Designing a minibinder for a PepSY domain protein

The target is a PepSY domain-containing protein from Acaryochloris marina, or possibly one domain of it. The site takes in its C-terminal stretch, a neighboring loop and the end of a helix.

Target sequence: MSSPKTHCIDCNVEILQSTYDYNCGYCGKCYKREIRKDALKKANLNANKAIEIAEKHLYGEQVGKLDADHVYFDYNERDGGRWVVSVSFGWENTDPDRFFVIIDDESEEVDIPQVL

Starting binder, 63 residues: VRLSPDISADIFLDRDGWVNLRLRAGGRFYAFRPKSESDEEAAEFLMPVARLLIRNYERRAAR

Structure prediction before any mutation:
Amino acid sequence: MSSPKTHCIDCNVEILQSTYDYNCGYCGKCYKREIRKDALKKANLNANKAIEIAEKHLYGEQVGKLDADHVYFDYNERDGGRWVVSVSFGWENTDPDRFFVIIDDESEEVDIPQVL
Amino acid sequence: VRLSPDISADIFLDRDGWVNLRLRAGGRFYAFRPKSESDEEAAEFLMPVARLLIRNYERRAAR
């Protein structure tokens, strides 16, 4: 039995037909980009503002570095939108090696989720 | 050590010789285990982390 193949509708990379069917016509990378793009249409803030709010929250404590490359927007209809900002400790062997600053997109309230 | 009814924080040496922070604030739990060969460096790192987490809880609770 052959493994049928097709192409991503956006970047034209060759993918399995099963990948195509599962990802609404996209390869994995393009699918994730489309989901993120659609969620961002609902955002009140942006990544730069989220970073700014997180920096203010960390002011006065030397607990790590904001990882500007790991800021994303998380959305669902029940709870709305929130920005997730990663703060890296920079130590190679720390368990865990980072924590997250969560910023509510509507209220701008800041939270640091528990770390188990 | 209990700092208030809602907050307790401990920095301690575990059985494997690593310094830990365990902090409870408002029903949330935070645990960090820097694996540093210097106990003093690990503790100096964990103190600002504890202060940040406590400050975050207090700001949320004041709302």
């Amino acid at each position: 039995m052959s493994s049928p193949k097709t192409h991503c509708i956006d970047c034209n990379v060759e993918i399995l037909q099963s990948t195509y069917d599962y990802n609404c016509g996209y390869c994995g990378k393009c699918y994730k980009r489309e989901i993120r793009k659609d969620a961002l249409k609902k955002a009140n803030l942006n990544a730069n503002k989220a970073i700014e709010i997180a920096e203010k929250h960390l002011y006065g404590e030397q607990v790590g570095k904001l990882d500007a490359d790991h800021v994303y927007f998380d959305y669902n209809e029940r709870d709305g939108g929130r920005w997730v900002v990663s703060v890296s400790f920079g130590w190679e062997n720390t368990d865990p090696d980072r924590f997250f600053v969560i910023i509510d997109d509507e209220s701008e309230e800041v939270d640091i989720p528990q770390v188990l | 050590v209990r700092l208030s009814p809602d907050i307790s924080a401990d920095i301690f040496l575990d059985r494997d010789g690593w310094v830990n922070l365990r902090l409870r604030a408002g029903g949330r739990f935070y645990a960090f285990r820097p694996k540093s060969e210097s106990d003093e460096e690990a503790a100096e790192f964990l103190m600002p982390v504890a202060r940040l987490l406590i400050r975050n809880y207090e700001r949320r609770a004041a709302r």

The binder lays its fourth strand along target residues Ile112 to Leu116 and past Asp95, while its helix runs from target Phe89 toward Glu109. All structures and binding outcomes here come from computation, with nothing measured. Every mutation is in the binder, and each design is built on and compared with the working design, the best so far.

What happens with L52V and R60Y? Binder Leu52 nestles among target Leu58, Glu61, Val63, Phe99 and Ile112, and binder Arg60 forms a salt bridge with target Asp111.

Prediction: The effect is strongly negative, and no reliable complex emerges. Valine may underfill the pocket and tyrosine cannot keep the salt bridge, but their shares are unknown.

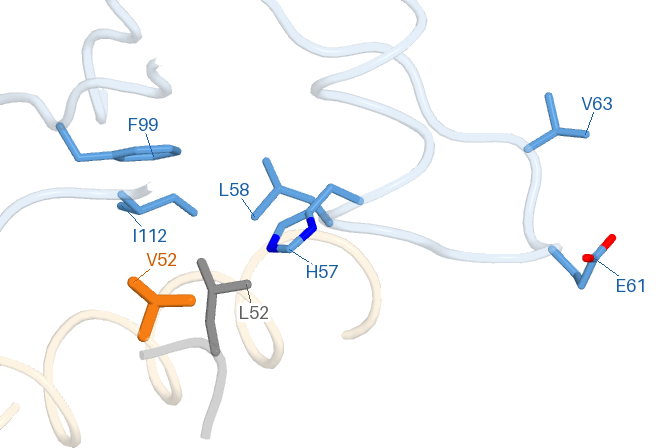
L52V near target Leu58, Val63, Phe99 and Ile112, with the old side chain gray, the new one orange and target residues blue. Each close-up shows one of several predicted models, with close polar atoms joined by dashes; the text counts only contacts that most of the models share.

How do F32D and P34A fare? Binder Phe32 rests against target Phe89, Pro96 and Val115, and binder Pro34 against target Trp91.

Prediction: This is a far poorer predicted binder, with no dependable placement. Burying a charge among nonpolar side chains is a likely cost, though P34A may contribute.

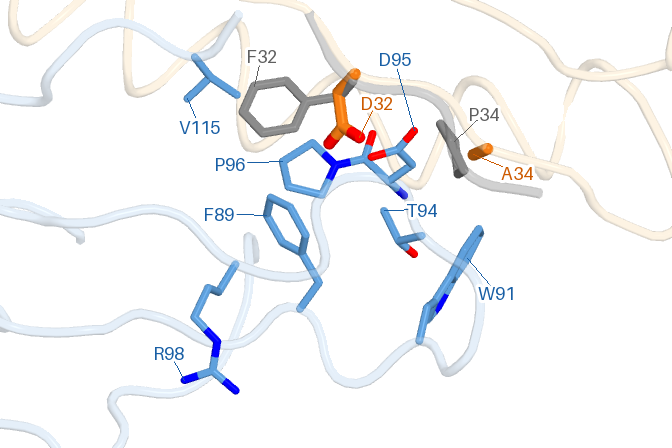
F32D and P34A, laid onto the earlier pose, near target Phe89, Trp91, Pro96 and Val115.

What about R28E with A31Q? Binder Arg28 pairs with target Asp111, hydrogen-bonds to the Ile112 backbone and touches Gln114. Binder Ala31 bonds backbone to backbone with target Val115.

Prediction: The pair is expected to reduce affinity, and the binding mode becomes uncertain. Glutamate may repel target Asp111, or glutamine may crowd the strand pairing.

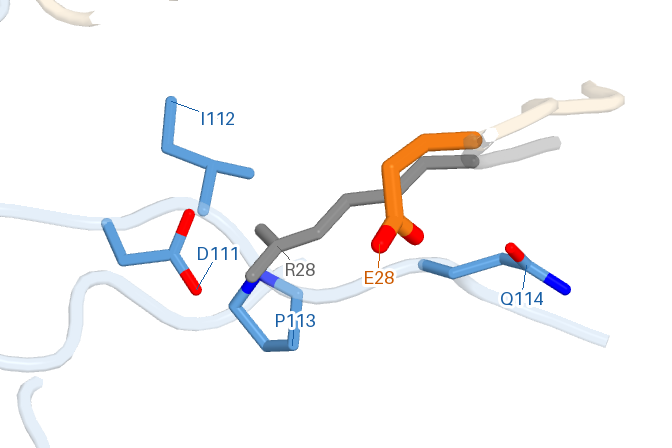
R28E beside target Asp111, Ile112 and Gln114.

What follows from R22D and A61V? Neither binder residue, in the third strand and the helix respectively, keeps lasting contact with the target.

Prediction: Binding is essentially unchanged. Both positions stay off the interface, which probably explains it, although binder Arg59 now reaches target His57.

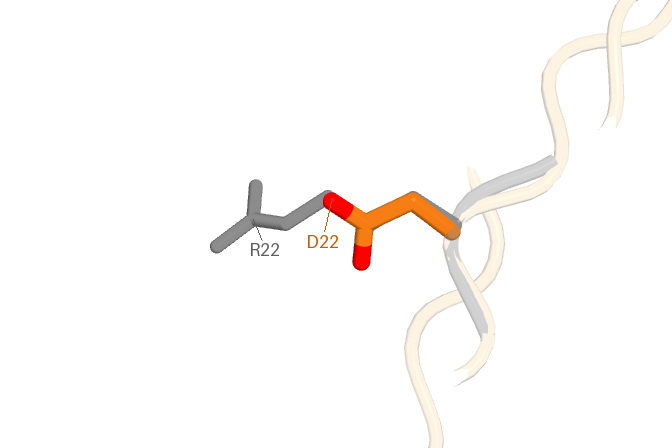
R22D, with no target residue close enough to draw.

How does F45I do? Binder Phe45, in the helix, lies against target Phe89 and Trp91.

Prediction: The effect is neutral. Isoleucine keeps only the Trp91 contact, suggesting that a smaller hydrophobic side chain suffices.

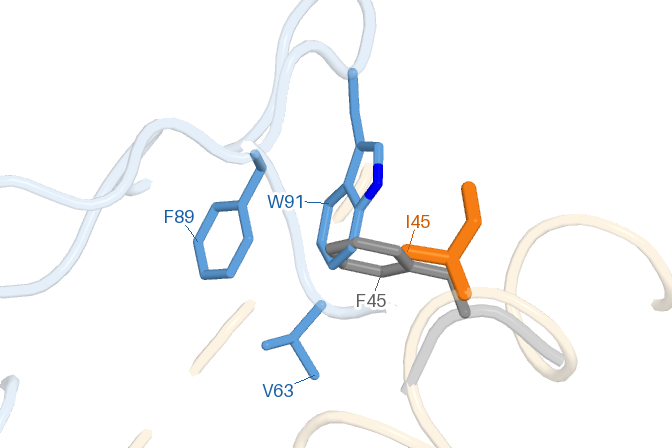
F45I near target Val63, Phe89 and Trp91.

What does L52Y do on its own? Binder Leu52 occupies the largely nonpolar pocket around target Leu58, Val63 and Phe99.

Prediction: Expected affinity falls sharply, and the binder finds no convincing position. Tyrosine is probably too bulky or polar; together with the valine design, this hints at a close fit for leucine.

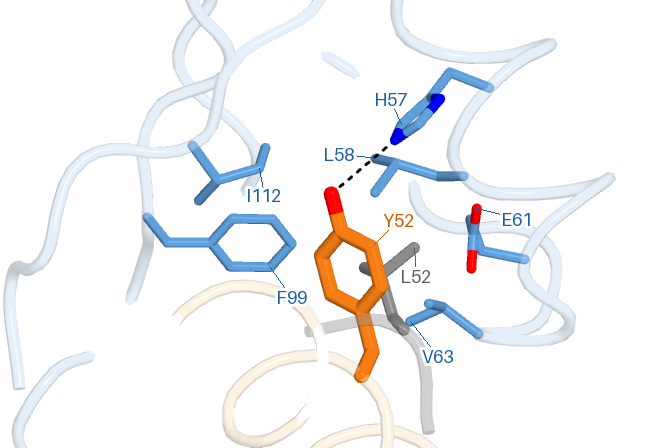
L52Y among target Leu58, Val63, Phe99 and Ile112.

And R33F? Binder Arg33 meets target Asp95 through a hydrogen bond between their backbones.

Prediction: The effect is strongly negative, leaving no trustworthy complex. A backbone bond does not explain this, though a positive charge near Asp95 may matter.

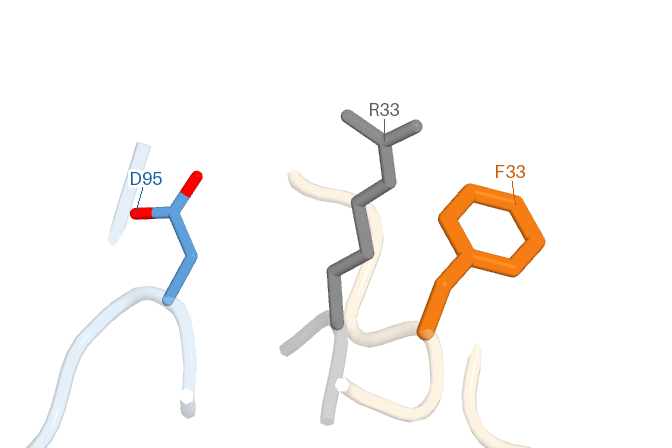
R33F, laid onto the earlier pose, beside target Asp95.

What comes of F29V and P48R? Binder Phe29 bonds through its backbone to target Gln114 and Val115 and leans on Leu116. Binder Pro48 only grazes target Glu61, Gln62 and Val63.

Prediction: Binding stays about level. Valine preserves those contacts, probably because they are mostly backbone ones, and binder Arg48 adds a hydrogen bond to the target's Gln62 backbone.

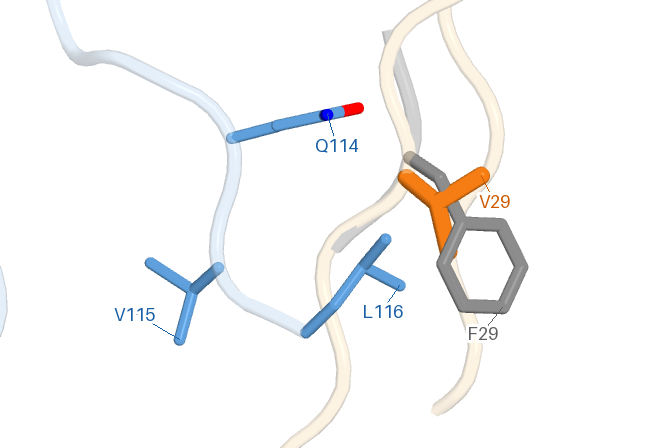
F29V alongside target Gln114, Val115 and Leu116.

What if F29Q comes with N56D? The starting sequence is still the working design, with binder Phe29 beside target Leu116 and binder Asn56 against target Ile112.

Prediction: This is a better predicted binder and becomes the working design. Gln29 keeps the strand contacts, while binder Asp56 and Arg59 gain hydrogen bonds to target His57. Aspartate is a plausible partner for histidine, but neither mutation is tested alone.

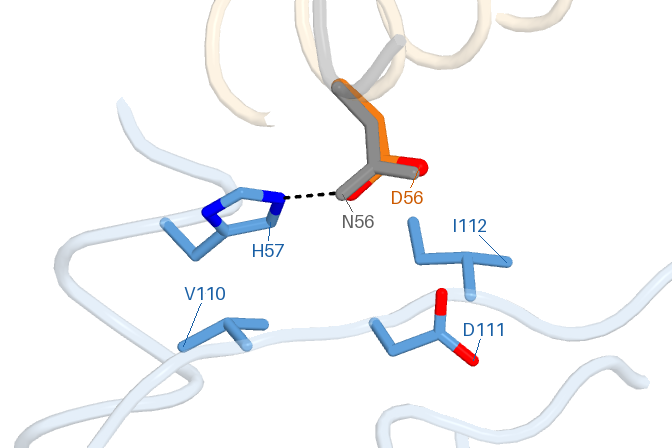
N56D near target His57 and Ile112.

How does P34N fare? Binder Pro34, at the end of the fourth strand, now only brushes target Trp91, Asn93 and Thr94.

Prediction: The mutation is expected to enhance affinity and is carried forward. Asparagine hydrogen-bonds to target Thr94 and the backbones of Glu92 and Asn93. This loop apparently rewards polar groups that proline lacks.

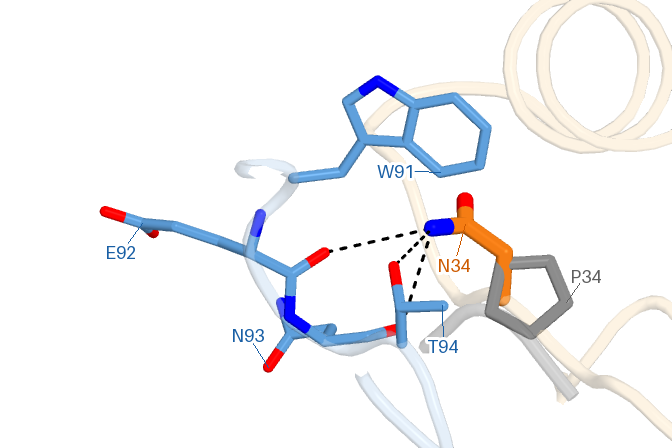
P34N beside target Glu92, Asn93 and Thr94.

What about Q29F with P48R? Binder Gln29 pairs with the target's tail and touches Leu116, while binder Pro48 skims target Glu61 to Val63.

Prediction: The effect is positive, and both mutations join the working design. Contacts at these positions hardly change, so they do not explain the gain. Elsewhere, binder Phe32 reaches target Thr94, and binder Phe45 trades Trp91 for Val63 and Phe89.

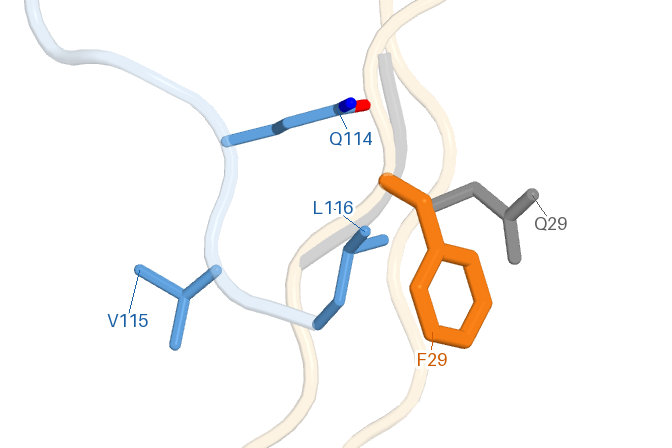
Q29F alongside target Gln114, Val115 and Leu116.

What do F32M and D56N bring? Binder Phe32 contacts target Phe89, Thr94, Pro96 and Val115. Binder Asp56 bonds to target His57 and touches Ile112.

Prediction: The result is a much poorer predicted binder. Methionine loses Val115. Asparagine keeps the His57 bond and adds others, but binder Arg55 and Arg59 lose bonds to the target backbone. Either the missing ring or the missing charge could be responsible.

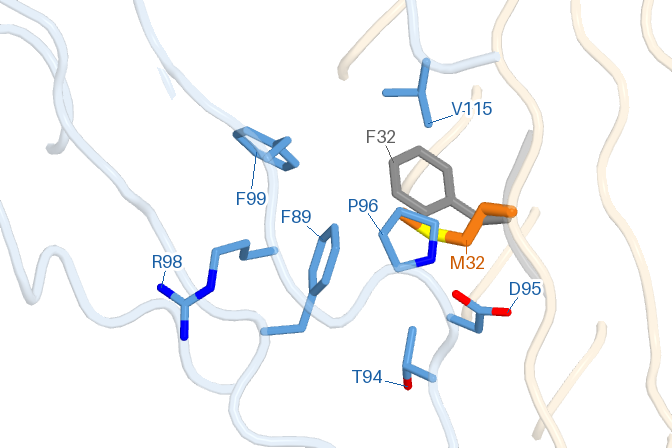
F32M near target Phe89, Thr94, Pro96 and Val115.

How does R60T do? Binder Arg60, late in the helix, makes a salt bridge with target Asp111.

Prediction: Expected affinity drops. Threonine merely grazes target Val110, and the lost charge pair, which tyrosine could not supply either, is the likely reason.

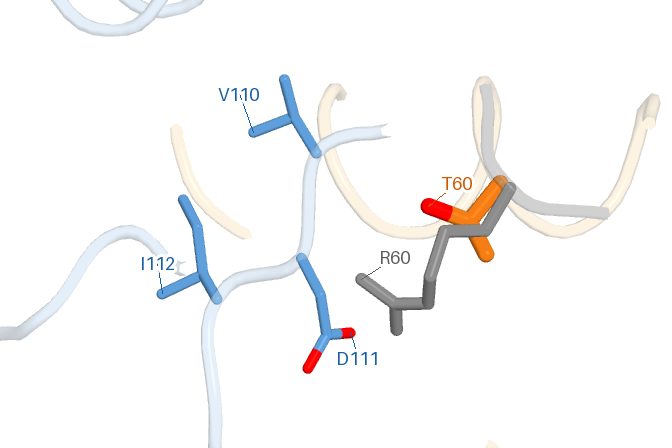
R60T near target Val110 and Asp111.

And D56W? Binder Asp56 sits against target His57 and Ile112, hydrogen-bonding to the histidine.

Prediction: The effect is negative. Tryptophan touches both and Asp111 too, but its hydrogen bond to His57 is absent, as is that of binder Arg55. Bulk seems a poor substitute for these polar links.

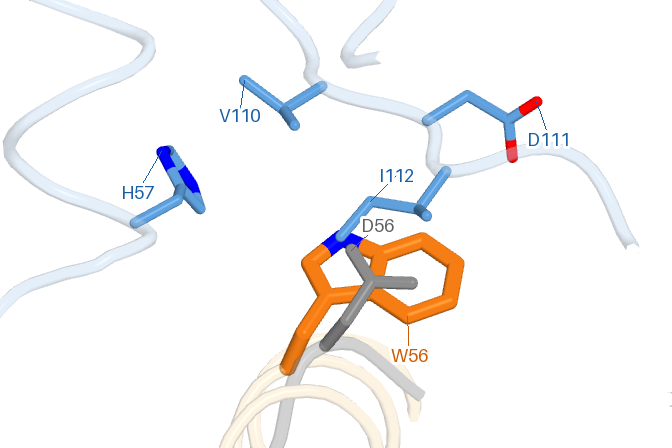
D56W among target His57, Asp111 and Ile112.

What happens with R28Y and A31V? Binder Arg28 holds target Asp111 by a salt bridge, and binder Ala31 pairs with the target's Val115 backbone.

Prediction: This is a poorer predicted binder. Tyrosine offers Asp111 a hydrogen bond in place of the salt bridge, and binder residues 29 and 31 lose their backbone bonds to Val115. Either mutation could be loosening the strand pairing.

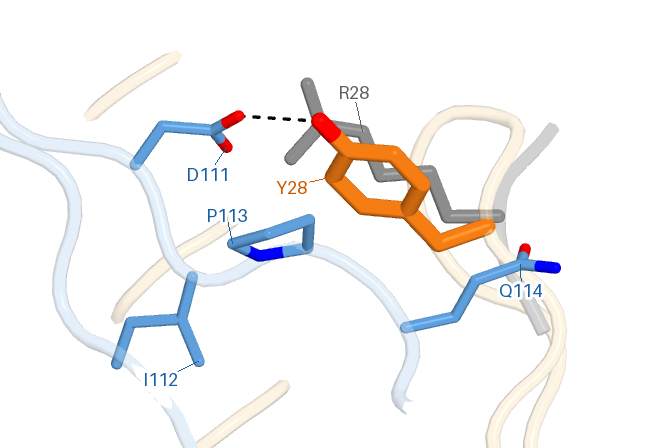
R28Y beside target Asp111, Ile112, Pro113 and Gln114.

How do F29A and F45D fare? Binder Phe29 covers target Leu116, and binder Phe45 touches target Val63, Phe89, Glu92 and Thr94.

Prediction: Together they are expected to reduce affinity. Alanine keeps the backbone bonds but loses Leu116, and aspartate touches only Trp91. Reduced hydrophobic contact at either position may be the cause.

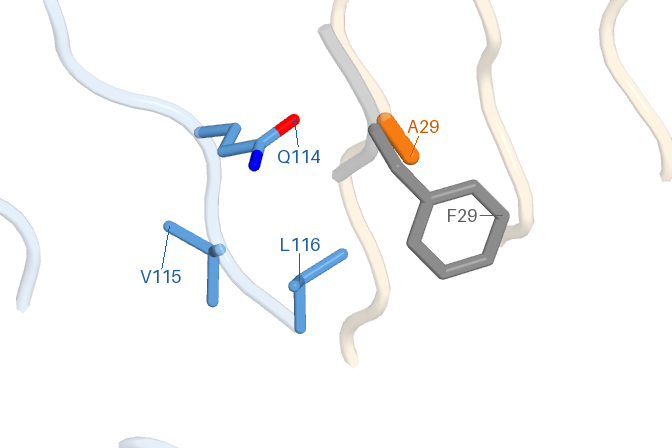
F29A alongside target Gln114, Val115 and Leu116.

What does F29Y do? Binder Phe29 bonds through its backbone to target Gln114 and Val115, with its ring against Leu116.

Prediction: There is no appreciable change. Tyrosine keeps all these contacts, and its hydroxyl seems to add nothing.

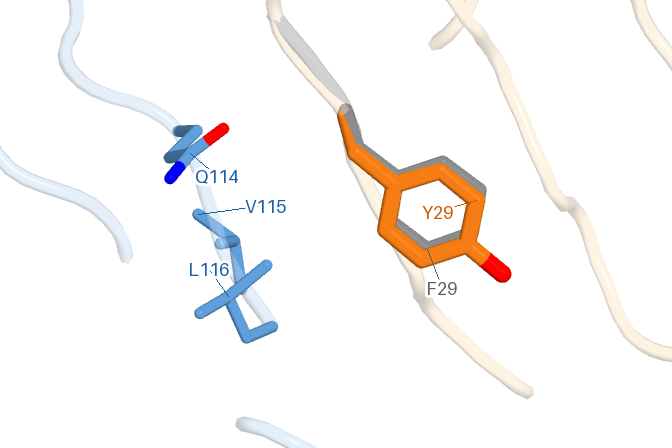
F29Y alongside target Gln114, Val115 and Leu116.

The best design overall is the one reached with Q29F and P48R. It differs from the start by P34N, P48R and N56D, and is a far better predicted binder with a confidently modelled interface.

Final sequence: VRLSPDISADIFLDRDGWVNLRLRAGGRFYAFRNKSESDEEAAEFLMRVARLLIRDYERRAAR

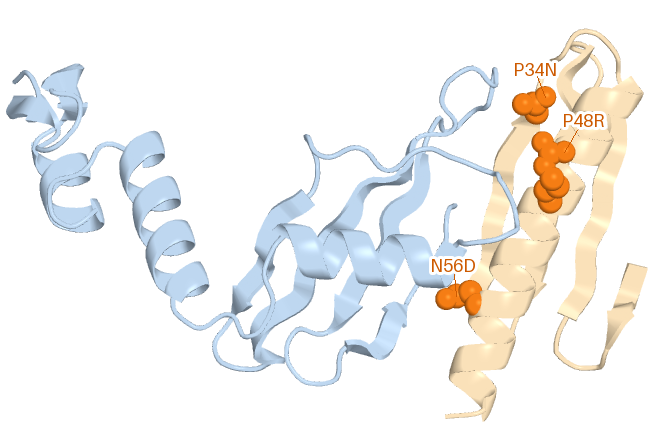
The final complex, with the target pale blue, the binder pale orange and side chains that differ from the start as orange spheres.

The predictions favor a binder strand paired with the target's tail, with Tyr30 along target Ile112 to Val115 and a small alanine at 31. Binder position 29 accepts phenylalanine, tyrosine, valine or glutamine. The nonpolar patches favor binder Phe32 against target Phe89 and Pro96, Leu52 by target Leu58 and Val63, and a hydrophobic residue at 45.

Around them, the predictions favor polar partners: binder Arg28 and Arg60 for target Asp111, Arg33 for Asp95, Asn34 for the Asn93 and Thr94 loop, and Asp56 for His57. Binder Arg48 is in the best design, but its own contribution is unresolved. They argue against bulky rings at binder positions 33, 52 and 56 and against losing Arg60. On the less certain evidence of paired mutations, they also disfavor acids at 28, 32 and 45, methionine at 32 and valine at 52.